# Designing a minibinder against a bacterial SGNH esterase domain

The target is a bacterial protein containing an SGNH hydrolase-type esterase domain.

Target sequence: MERVRSLLASKTPVKWLFYGDSITHGALHTFGQRDYTQLFTERVRYEMGRCNDLILNSAISGNSTEHLLSGFDWRAGEFRPHAAFLMIGMNDCSTTRTPRIDPDAFRKNLNQLADRFAAMNTVTVLQTTCPILPGGAPDREGTLPLYMEIIRQVARERTLPLIDHYAWWQQQADRHYYWMSNTFHPNGFGHLAFAHYLFRELGIFDAASRTCRLFQP

Starting binder, 63 residues: MELSDYELEYLGQIVLEAYIYLKYHPPDDDEGKDILEEIAKEIQKRGPPEAIVFDQLKHIRKR

The site combines target loops around F31, L133, D174, T183 and P217 with the helical aromatic residues Y177, Y178 and F189. The binder meets it mainly through its first and third helices. All complexes here are computer models, and all binding outcomes are predictions rather than measurements.

Each round mutates the current lead, the best design so far. Residues belong to the binder unless marked as the target's.

Round 1. Y6 rests against target L28 and F31, and I60 against target Y177 and Y178. What does Y6M+I60W do to predicted binding?

Result: It weakens it sharply, and the starting design stays. The variant has no reliable placement on the target. Methionine may miss the aromatic contact with target F31, or tryptophan may crowd the target tyrosines, but their effects cannot be separated.

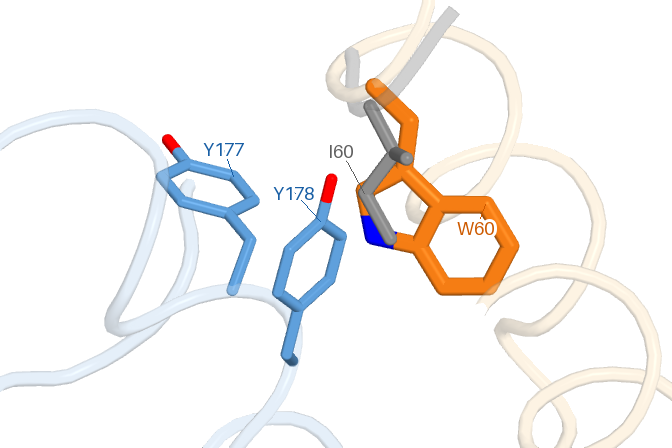
I60W beside target Y177 and Y178, with the old side chain gray, the new one orange and target residues blue. These views use one predicted model apiece and draw its polar contacts as dashes; the discussion ignores those that don't recur across predictions.

Round 2. In the first helix, Q13 touches target F31 and hydrogen-bonds to target N187, while E17 lies against target F189. Is Q13F+E17G predicted to bind worse than the current lead?

Result: Yes, much worse, and it is dropped. No dependable binding arrangement emerges. Phenylalanine cannot supply glutamine's hydrogen bond, and glycine removes a side chain while tending to loosen helices. Either could be responsible.

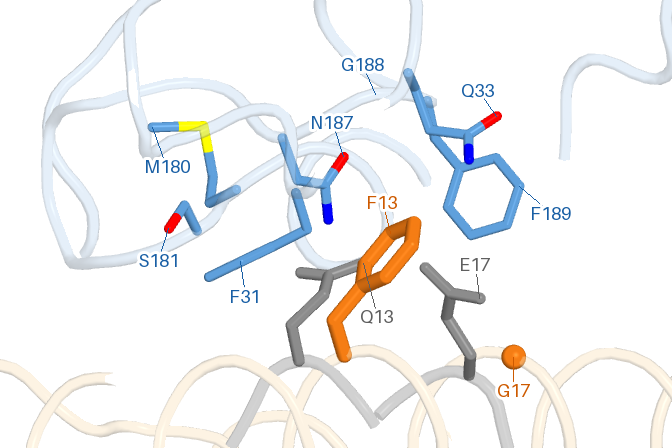
Q13F+E17G with target F31, N187 and F189.

Round 3. Y24 contacts target F215 and P217, while H59 sits against target Y177 and hydrogen-bonds to target D174. Compared with the current lead, does Y24H+H59R improve predicted binding?

Result: No, it declines steeply, so the lead is unchanged. The modelled complex is too uncertain to assign contacts. The smaller histidine may cover the nonpolar patch poorly, and arginine may not fit where the H59 ring does, despite a charge that suits aspartate.

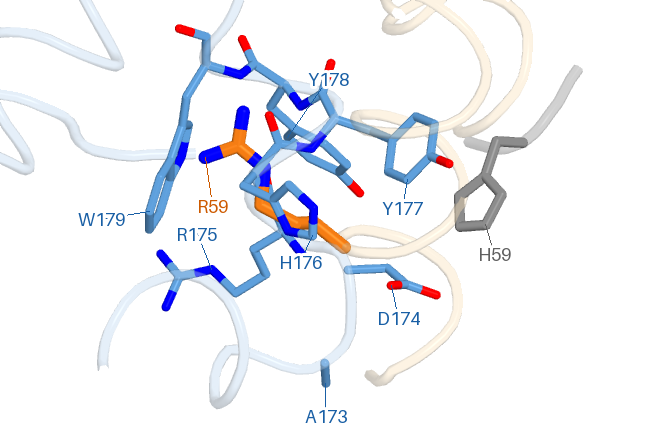
H59R overlaid on the earlier design's pose, near target D174 and Y177.

Round 4. L16, in the first helix, only grazes target Y178, M180 and N187. What happens to binding in the L16G variant?

Result: It is predicted to fall a long way, and leucine stays. The variant finds no convincing position. Since leucine makes so little direct contact, it probably supports the binder's own structure, which flexible glycine would undermine.

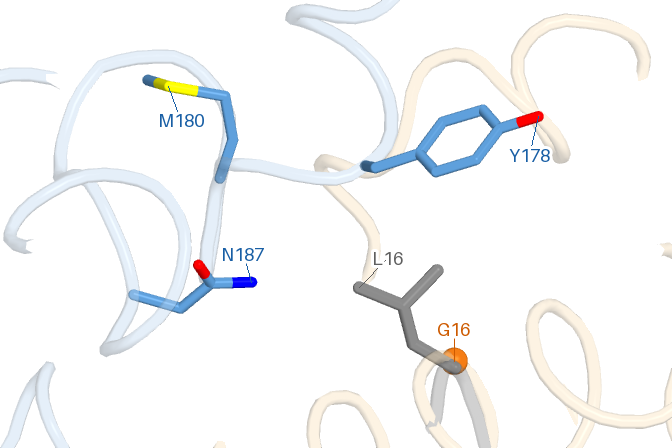
L16G superimposed on the earlier design's pose, with target Y178, M180 and N187.

Round 5. Y10 leans on target F31. Loop residue E50 contacts target N182 and T183, with a backbone-to-backbone hydrogen bond to the latter. Say we introduce Y10F+E50K: gain, loss or no real change in binding?

Result: No real change is predicted, and neither mutation is kept. Both new residues preserve the old contacts, and E9 adds a hydrogen bond to target N182. The Y10 hydroxyl and the negative charge at position 50 both appear dispensable.

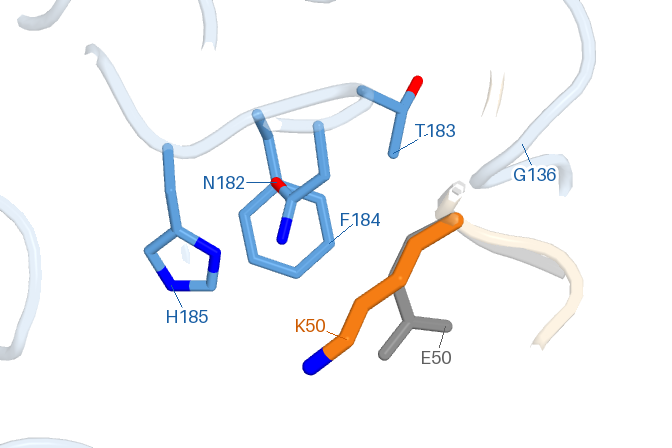
E50K beside target N182 and T183.

Round 6. K33, in the second helix, has no lasting target contact. I52, in the third, touches target L133 and T183. What does K33M+I52L do to predicted binding?

Result: It strengthens it, and this variant becomes the current lead. L52 keeps both contacts and reaches target G136, while M33 remains off the interface. E9 bonds to target N182, and R63 meets target Y178. Leucine's shape may fit these loops better, though an indirect contribution from M33 is possible.

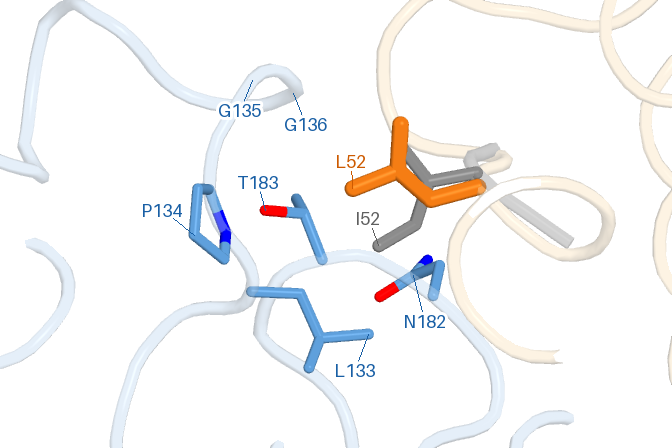
I52L among target L133, G136 and T183.

Round 7. E9 now hydrogen-bonds to target N182, and E17 still rests on target F189. Is E9Y+E17W predicted to bind worse than the current lead?

Result: Yes, far worse, so both glutamates stay. Yet Y9 hydrogen-bonds to target H29, S181 and N182, and W17 touches target F31 and F189. Meanwhile Q13 trades packing on target N187 for contacts with target M180 and S181, and R63 leaves target Y178. The added contacts do not explain the loss, although the bulky rings may displace their neighbours.

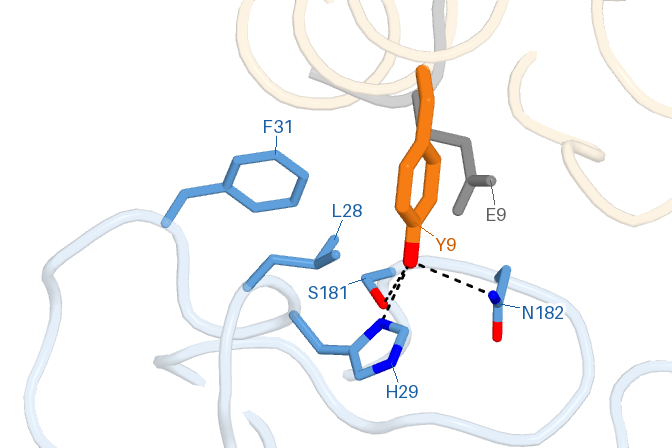
E9Y with target H29, F31, S181 and N182.

Round 8. The terminal R63 hydrogen-bonds to the backbone of target A173 and lies against target R175 and Y178. Compared with the current lead, does R63I improve predicted binding?

Result: Yes, it improves, and R63I is carried forward. I63 gives up the hydrogen bond and settles against target D174. Removing a positive charge beside target R175 probably relieves repulsion that outweighs the lost bond.

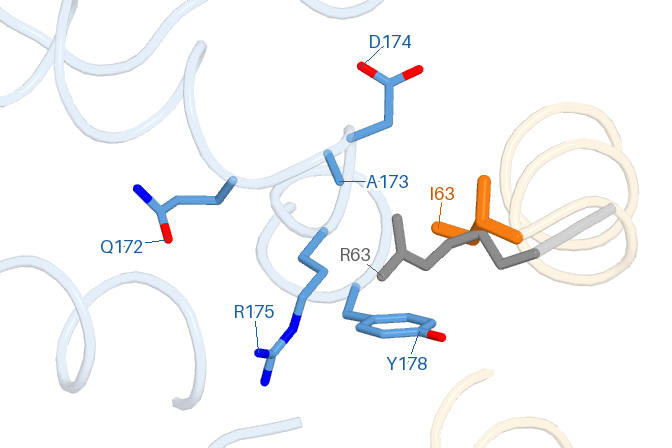
R63I near target A173, D174, R175 and Y178.

Round 9. E50 lies along target N182 and T183, and I63 touches target D174. What happens to binding in the E50D+I63R variant?

Result: It is expected to drop heavily, and the lead stands. D50 retains the loop contacts. R63 regains its bond to target A173, while H59 abandons target D174 and bonds to target Y177. Undoing round 8 likely accounts for some of the loss, and the shorter aspartate may add to it.

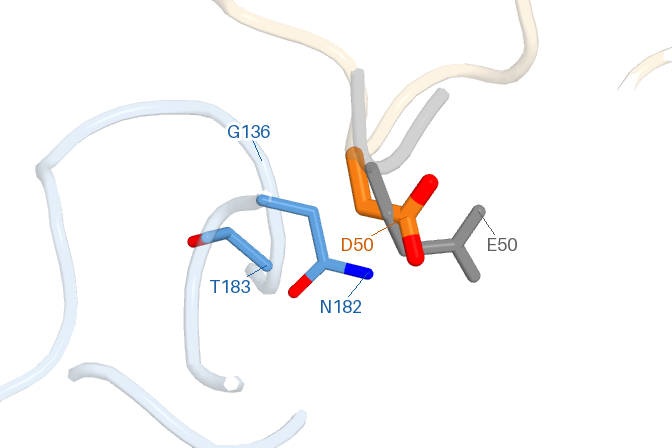
E50D beside target G136, N182 and T183.

Round 10. Q13 contacts target F31 and bonds to target N187, while L16 brushes target Y178, M180 and N187. Say we introduce Q13K+L16F: gain, loss or no real change in binding?

Result: A large predicted loss, and the pair is discarded. K13 touches target L28 and F31 and bonds to target S181 instead. F16 presses on target Y178 and F189. Elsewhere, some contacts appear, but Y6, E17 and I20 lose target F31, F189 and P217, respectively. This suggests that the first helix shifts into a poorer fit.

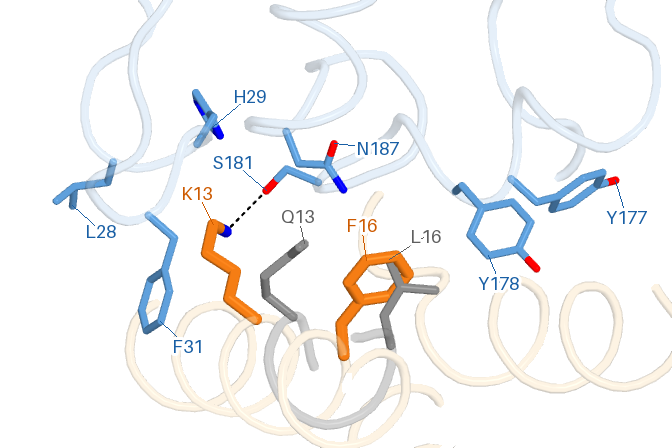
Q13K+L16F with target L28, F31, Y178, S181 and N187.

Round 11. In the loop before the third helix, P49 lightly touches target G136, and A51 just reaches target N182. What does P49I+A51F do to predicted binding?

Result: It strengthens it, and both mutations join the lead. I49 nestles against target G136 and P138, and F51 against target N182. E9 gains hydrogen bonds to target H29 and S181. The larger nonpolar side chains probably fill spare room, though neither can be credited alone.

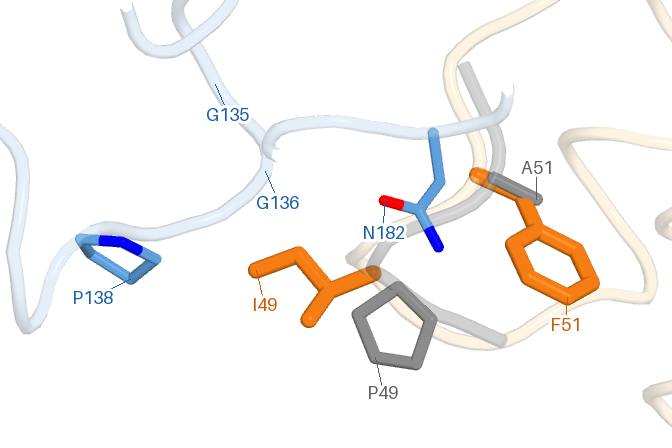
P49I+A51F beside target G136, P138 and N182.

Round 12. L52 contacts target L133, G136 and T183, while I60 contacts target Y177 and Y178. Is L52P+I60A predicted to bind worse than the current lead?

Result: Yes, by a wide margin, and it is set aside. P52 touches target L133 and N182, and A60 keeps only target Y178. I49 loses target P138, and E50 stops packing against target N182 and T183. Proline may reshape the adjoining loop, and alanine seems too short to span both tyrosines.

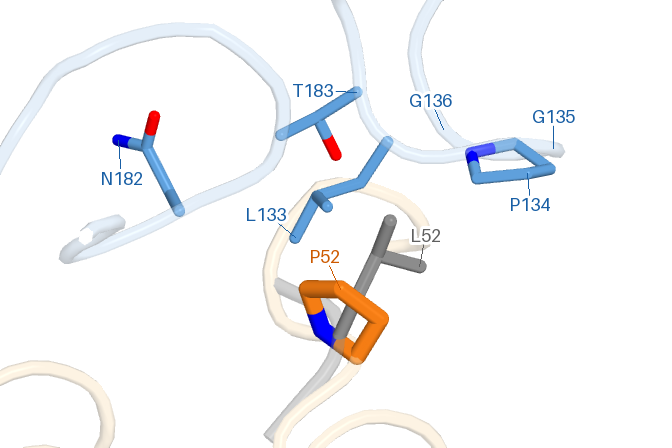
L52P among target L133, G136, N182 and T183.

Round 13. I49 sits on target G136 and P138, and E50 on target N182 and T183. Compared with the current lead, does I49Y+E50N improve predicted binding?

Result: No, it declines, and the lead is retained. Y49 keeps only target G136. N50 preserves the backbone bond and contacts target N182 and F184, but E9 loses its bonds to target H29, S181 and N182. Altering this loop may disturb both local packing and the polar contacts of the first helix.

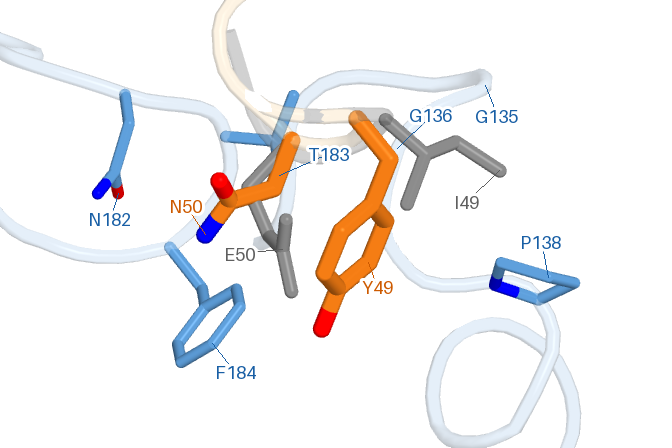
I49Y+E50N with target G136, P138, N182, T183 and F184.

Round 14. L16 skims target Y178, M180 and N187, and its neighbour E17 meets target F189. What happens to binding in the L16F+E17N variant?

Result: It is predicted to fall sharply, so neither mutation is adopted. The model gives no trustworthy placement. Phenylalanine may be too bulky here, consistent with round 10, but it is never tested alone, and asparagine also suits helices less well than glutamate.

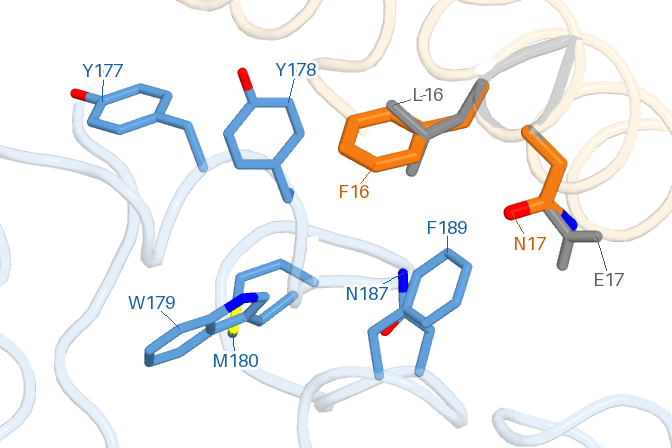
L16F+E17N overlaid on the earlier design's pose, near target Y178, M180, N187 and F189.

Round 15. E9 hydrogen-bonds to target H29, S181 and N182 and touches target F31. E50 rests on target N182 and T183. Say we introduce E9R+E50A: gain, loss or no real change in binding?

Result: A predicted loss, leaving the lead in place. R9 still bonds to target H29 and S181 but merely touches target N182. A50 keeps only the backbone bond to target T183. The missing hydrogen bond, the reduced packing or both may explain the decline.

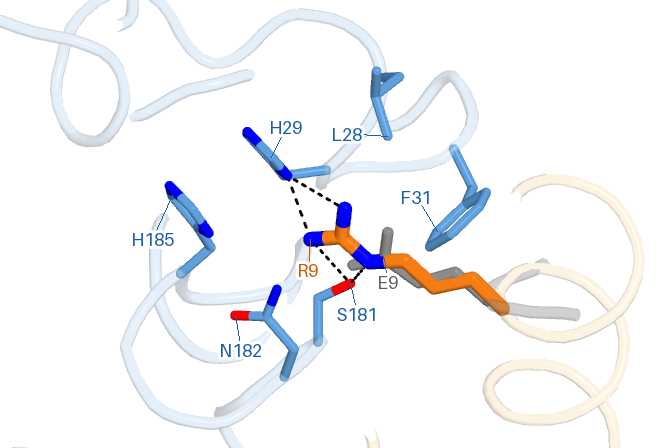
E9R beside target H29, F31, S181 and N182.

The best design overall comes from round 11 and carries K33M+P49I+A51F+I52L+R63I. Its interface is modelled with confidence, and it is predicted to bind far better than the start.

Final sequence: MELSDYELEYLGQIVLEAYIYLKYHPPDDDEGMDILEEIAKEIQKRGPIEFLVFDQLKHIRKI

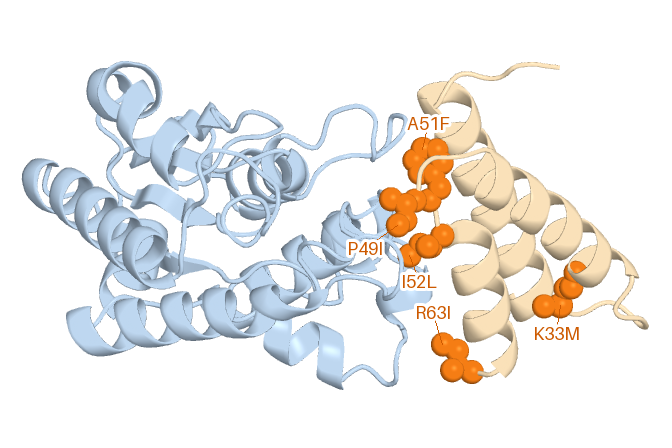
The final complex, with the target pale blue, the binder pale orange and side chains that differ from the start as orange spheres.

What does this target want from a binder? Along the first helix, the predictions favor aromatic rings at positions 6 and 10 against target F31, and I20 and Y24 over the nonpolar patch around target F215 and P217. They favor hydrogen bonds from E9 to target H29, S181 and N182 and from Q13 to target N187, with L16 as likely structural support and E17 against target F189.

In the loop, they favor substantial nonpolar side chains at 49 and 51. Position 50 bonds through its backbone to target T183 and seems to suit a long side chain of either charge. Beyond it, the favored design places L52 against target L133 and G136, bonds Q56 to the backbone of target Y177 and M180, bonds H59 to target D174, and spans target Y177 and Y178 with I60. It ends with an uncharged, nonpolar side chain at 63.

The clearest things to avoid are glycine at 16 and arginine at 63, near target R175. Paired mutations also argue, less directly, against large rings at 9, 13, 16 and 17, proline at 52, and much larger or smaller residues at 60. Extra contacts alone do not ensure better predicted binding.